# Fitting a helical minibinder to an Aha1-like domain

How can a binder cover aromatic side chains while also satisfying the charges and exposed backbone around them? That is the problem posed by this site on an Actinomycetes protein containing an Activator of Hsp90 ATPase homologue 1/2-like C-terminal domain. All structures and binding effects described here are computed, and none is measured.

Target sequence: MGSTELIVEPGRQDVVVVHDFDAPAEVAFRAYTDPALMPRWKGSERFAVAVDEHDLRVGGRWRLVMTRGDGTEYAMHGVFHEVSAPHRLVSTYEFEAGGPGALQLVVETFEPTPTGCRLTSVSLFASVEDRDRWVPSGGLESGTRASMEALDRVLAS

Starting binder sequence: SEEDERERSRLLAIALFNAQNASVGLDAAGGEEAERLRRVARRQMDDIVRQLEERGLYDAAEEVREMFADLP

Structure prediction before any mutation:
Amino acid sequence: MGSTELIVEPGRQDVVVVHDFDAPAEVAFRAYTDPALMPRWKGSERFAVAVDEHDLRVGGRWRLVMTRGDGTEYAMHGVFHEVSAPHRLVSTYEFEAGGPGALQLVVETFEPTPTGCRLTSVSLFASVEDRDRWVPSGGLESGTRASMEALDRVLAS
Amino acid sequence: SEEDERERSRLLAIALFNAQNASVGLDAAGGEEAERLRRVARRQMDDIVRQLEERGLYDAAEEVREMFADLP
């Protein structure tokens, strides 16, 4: 059982997620980066998630495909730039049809806490304008929290 | 035009991104929080639809409406 905070401050080009896991960093990191688990916590009834690529090493590619009920597919992908298990992950993220301004640099850290560990995920867009196009006011909080809670349930099972 | 096609693709991608996030949130939410999420999602949809229609991209605007239609 953890808590999740989403921070989207006006005038900045980042999105910050802070989530407290009740698991140690080694366990949380392993679950967070396990492609077999991703469909369980990243998807929904309306959007099924499949992992196409997940080469968890420096220079490795990752790719997720999401499919709607009507068969429409969309995908995002990136490259891992730093993999320092269990504490740090740096990667790129871009929505494949998103064009200029869709690219994000994602820096994620897992730091020990007295009851488990804390994930801090910082997603950086190239500009404030780019961030504001993709992240509408009030738009991401509930989905982000729900995804983190789903991951907590995967960890508890 | 090429610019219109690029913007079509970008707006559909943004719509999918936001609809997927809303869908995940609504799976977990109830009561007043779910109503708030529906209002946010409708605003997101309306804004993207408006941008597409301003460019004459009516088929894409309908696709966006369909993406959000599964959100009650």

The 72-residue binder has three helices and meets the target mainly through helix 1. Each change is made to the baseline, the best binder so far.

## Design 1: M67I

Would M67I, in helix 3, be a gain or a loss for binding?

Result: A predicted gain. Methionine rests against target R68, which the shorter, branched isoleucine only grazes. The benefit may be indirect, since binder A13 now meets target W134 and binder N18 hydrogen-bonds to that residue's backbone. This becomes the baseline.

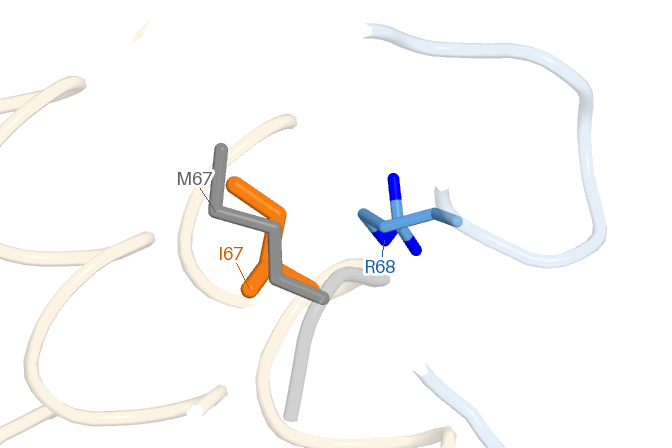
M67I beside target R68, with the old side chain gray, the new one orange and target residues blue. The close-ups each come from a single predicted structure, whose polar contacts are dashed; the discussion ignores those that don't recur across predictions.

## Design 2: E7W

Is E7W, in helix 1, harmful or helpful to the complex?

Result: Neither; roughly neutral in prediction. A salt bridge to target R133 gives way to tryptophan lying against that arginine, which may compensate. The baseline stays.

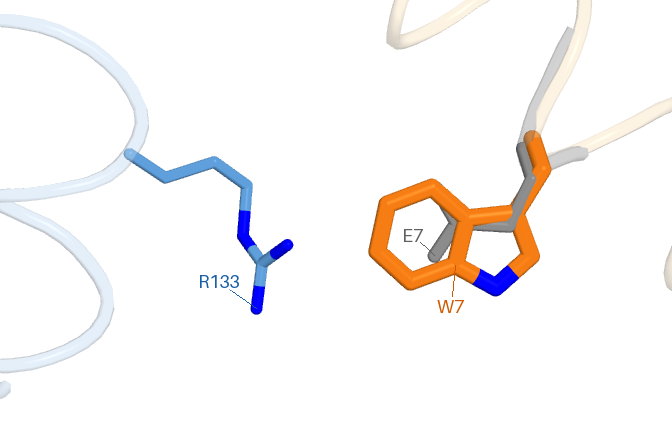
E7W beside target R133.

## Design 3: V24W

Give a verdict on V24W, in helix 1: tighter, looser or the same binding?

Result: Looser, as modelled. Valine fits against target S44, G143, A146 and S147. Tryptophan leaves the last two and bonds to the backbone of target K42, while binder N18 and Q20 lose their hydrogen bonds to the target backbone. Its bulk probably disturbs the fit, and valine stays.

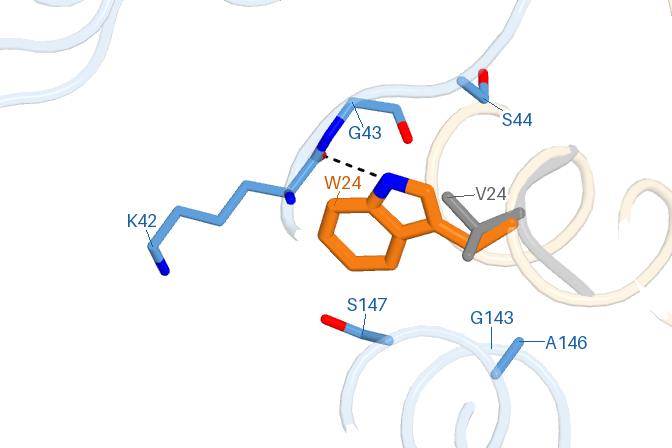
V24W among target K42, S44, G143 and A146.

## Design 4: D70W

Would D70W, in helix 3, be a gain or a loss?

Result: Neither one is predicted. Tryptophan leans on target R46, perhaps offsetting the loss of a backbone hydrogen bond there and a salt bridge to target R68. The change is not kept.

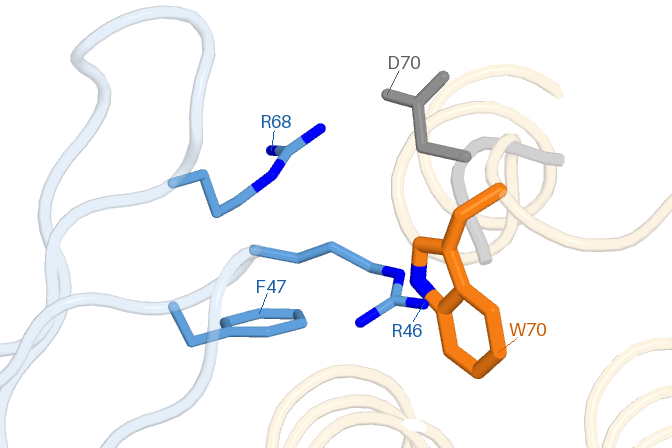
D70W near target R46 and R68.

## Design 5: E7Q/I67M

Is E7Q/I67M harmful or helpful?

Result: Very harmful, by prediction. Glutamine loses the salt bridge to target R133 with no lasting contact in exchange. Methionine returns to target R68, and binder N18 loses its bond to target W134. Neither change can be blamed alone, and both are dropped.

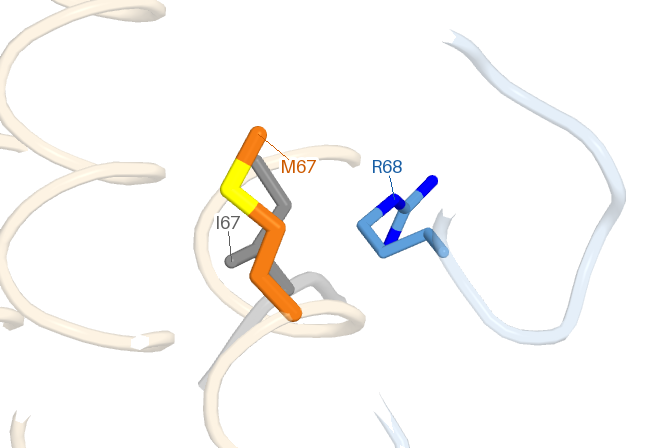
I67M beside target R68.

## Design 6: N21Y

Does N21Y, in helix 1, leave binding tighter, looser or the same?

Result: About the same, as computed. Tyrosine still covers target L140 and G143 but lacks asparagine's hydrogen bonds to their backbone. Nearby adjustments may compensate: binder F17 reaches target Y93, and binder Q20 switches its hydrogen bond from target K42 to Y74. Asparagine stays.

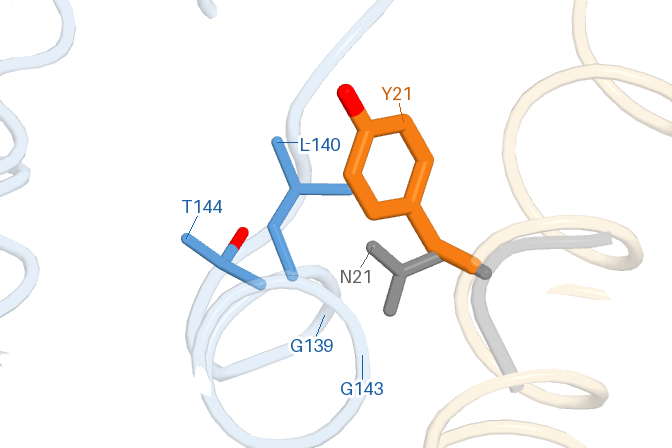
N21Y beside target L140 and G143.

## Design 7: N18Q/P72V

Would N18Q/P72V be a gain or a loss?

Result: A modelled gain. In helix 1, the longer glutamine preserves asparagine's bond to the target W134 backbone and its contact with target P136. Neither residue at the binder's terminal position 72 engages the target steadily. Binder A19 gains contact with target F47, and the backbone of binder E66 bonds to target R68, while binder D70 loses its polar links. These shifts single out neither change, and both enter the baseline.

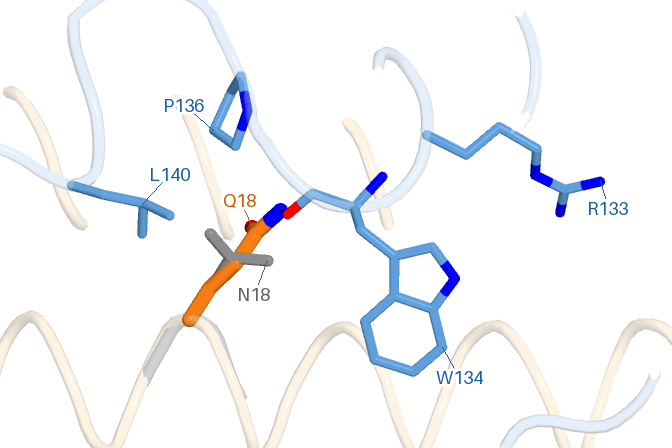
N18Q beside target W134 and P136.

## Design 8: E7A/D27A

Is E7A/D27A, near opposite ends of helix 1, harmful or helpful?

Result: Harmful, in prediction. Alanine gives up the salt bridge to target R133 at one end and the contacts with target S44 and E45 at the other. Binder R10 also loses its bond to target P100. Either change could be responsible, and neither is kept.

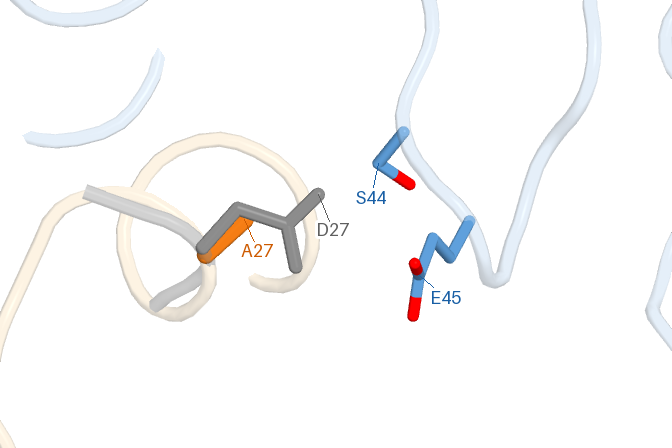
D27A beside target S44 and E45.

## Design 9: D27I

What is the verdict on D27I: tighter, looser or the same?

Result: Looser binding is expected. Isoleucine still touches target S44 and removes a negative charge near target E45, but sacrifices the hydrogen bond to that glutamate's backbone. The bond seems to outweigh the repulsion, and aspartate stays.

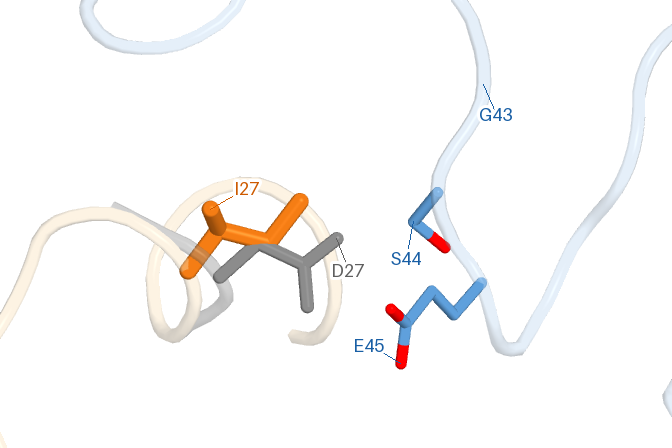
D27I beside target S44 and E45.

## Design 10: R10Y

Would R10Y, in helix 1, be a gain or a loss?

Result: A computed gain. Arginine bonds to the target P100 backbone but puts positive charge beside target R133. Tyrosine nestles against target G101, R133 and W134 and hydrogen-bonds to D130 and W134. Binder Q18 and Q51 also gain bonds to target R133. A neutral ring with a hydroxyl plausibly suits this partly aromatic, partly charged patch. This becomes the baseline.

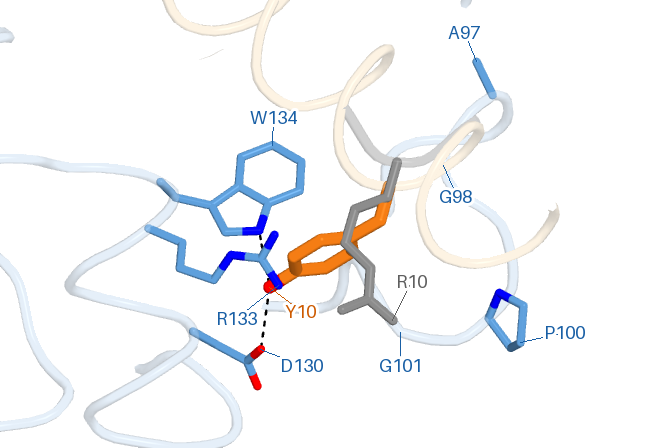
R10Y among target G101, D130, R133 and W134.

## Design 11: G25H

Is G25H, in helix 1, harmful or helpful?

Result: Predicted to be very harmful. Glycine just brushes target S142, G143 and A146. With histidine, the binder cannot be placed reliably, so crowding against that target helix is only a guess. Glycine stays.

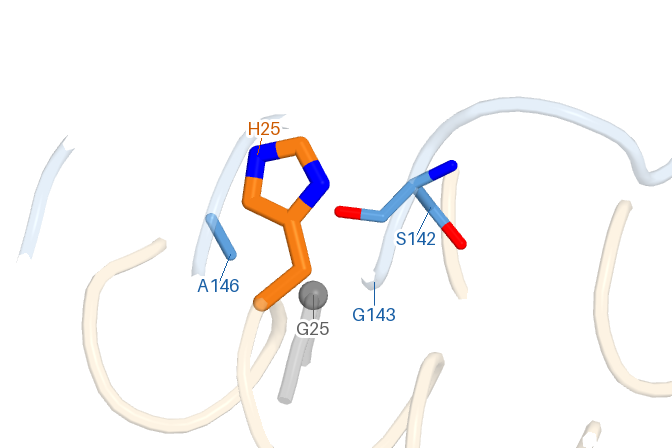
G25H near target S142, G143 and A146.

## Design 12: I67M

Does I67M alone make binding tighter, looser or the same?

Result: About the same, as modelled. Isoleucine skims target F47 and R68, whereas methionine reaches target Y74 and bonds through its backbone to target R46. Isoleucine stays, though its earlier advantage appears to depend on the surrounding sequence.

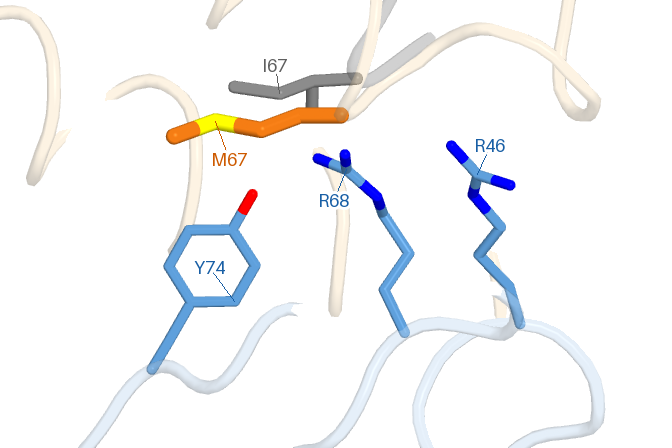
I67M near target R46, R68 and Y74.

## Design 13: F17L

Would F17L, midway along helix 1, be a gain or a loss?

Result: A predicted loss. Phenylalanine spans target F95, W134 and L140. Leucine misses L140, and binder Q18 loses its bonds to the target backbone. This hydrophobic patch apparently needs the ring's reach, and phenylalanine stays.

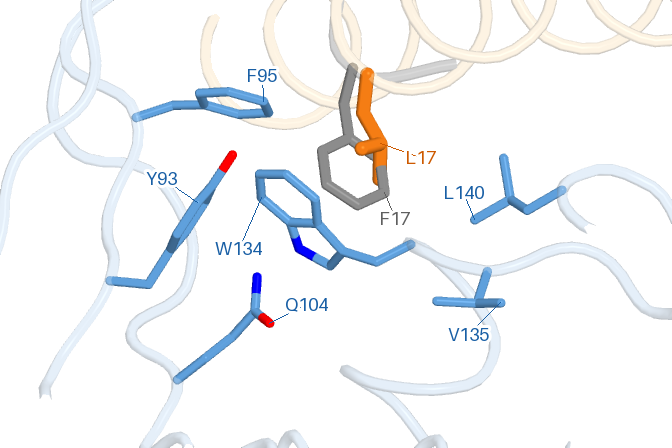
F17L among target F95, W134 and L140.

## Design 14: A19V

Is A19V, in helix 1, harmful or helpful?

Result: Roughly neutral, as computed. Alanine's contact with target F47 gives way to a glancing one with target R68. Binder Q20 and S23 exchange some partners, perhaps evening the balance. Alanine stays.

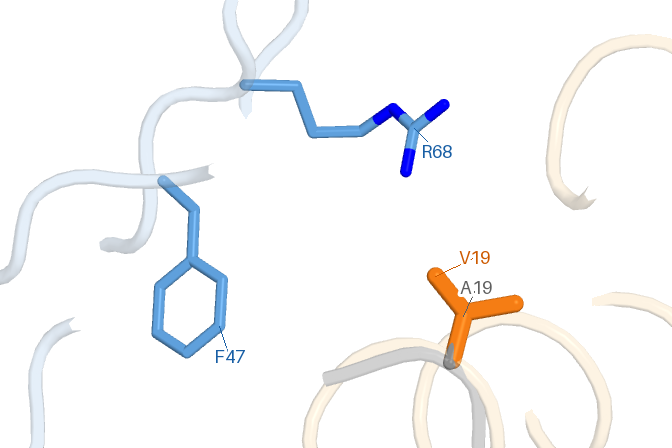
A19V near target F47 and R68.

## Design 15: I14E

Give a verdict on I14E, in helix 1: tighter, looser or the same?

Result: Far looser, by prediction. Isoleucine lies against target R133 and W134. Glutamate forms a salt bridge with the arginine but leaves the tryptophan, and binder Q18, N21 and Q44 lose hydrogen bonds. Charge pairing seemingly cannot replace nonpolar cover here. Isoleucine stays.

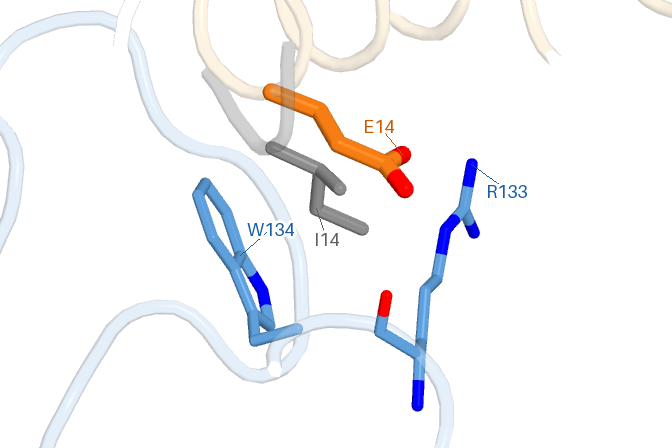
I14E beside target R133 and W134.

## Design 16: V40W

Would V40W, in helix 2, be a gain or a loss?

Result: Neither, as modelled. Valine scarcely reaches target G138, while tryptophan covers target G138 through L140 and bonds to the S137 backbone. Hydrogen bonds lost by binder N21 and Q44 may cancel the benefit. The baseline stays.

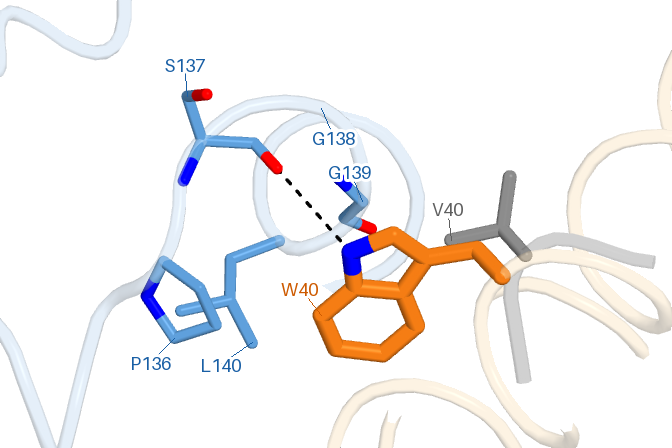
V40W along target S137 through L140.

## Design 17: V24H

Is V24H harmful or helpful?

Result: Neither, in prediction. Histidine keeps valine's contacts with target G143 and S147, leaves A146 and adds K42 through S44. Like tryptophan, it takes over binder Q20's bond to the target K42 backbone, but its smaller ring may fit more easily. Valine stays.

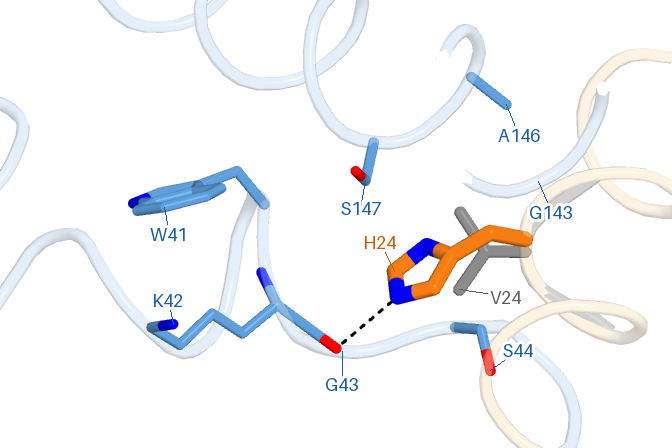
V24H among target K42, S44, G143 and S147.

## What this target wants

The best binder is design 10, carrying R10Y/N18Q/M67I/P72V. Its predicted binding is far better than the start's, and its interface is modelled with confidence.

Final binder sequence: SEEDERERSYLLAIALFQAQNASVGLDAAGGEEAERLRRVARRQMDDIVRQLEERGLYDAAEEVREIFADLV

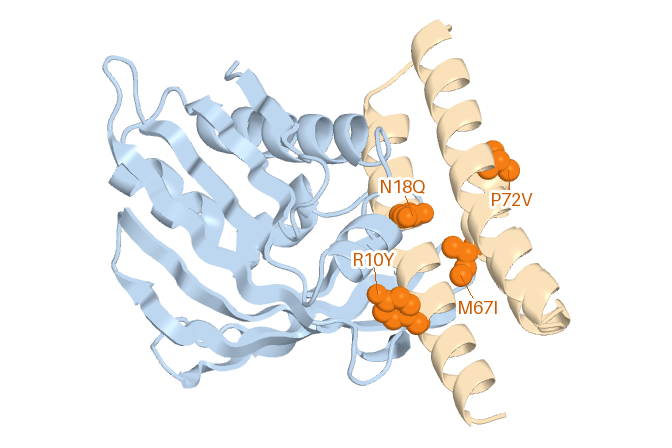
The final complex, with the target pale blue, the binder pale orange and changed side chains as orange spheres.

The predictions favor an interface carried by binder helix 1, with tyrosine at 10, a nonpolar side chain at 14 and an aromatic ring at 17, all gathered around target W134. Binder Q18, Q20, N21 and D27 hydrogen-bond to the target backbone, although position 21 also accepts tyrosine. Binder position 7 appears to suit side chains that engage target R133, by charge or by packing. Bulkier residues at binder positions 19, 40 and 70 bring no predicted advantage.

The predictions argue against putting glutamate at binder position 14, leucine at 17 or isoleucine at 27. They tolerate valine or histidine at 24, but not tryptophan, and strongly prefer glycine to histidine at 25.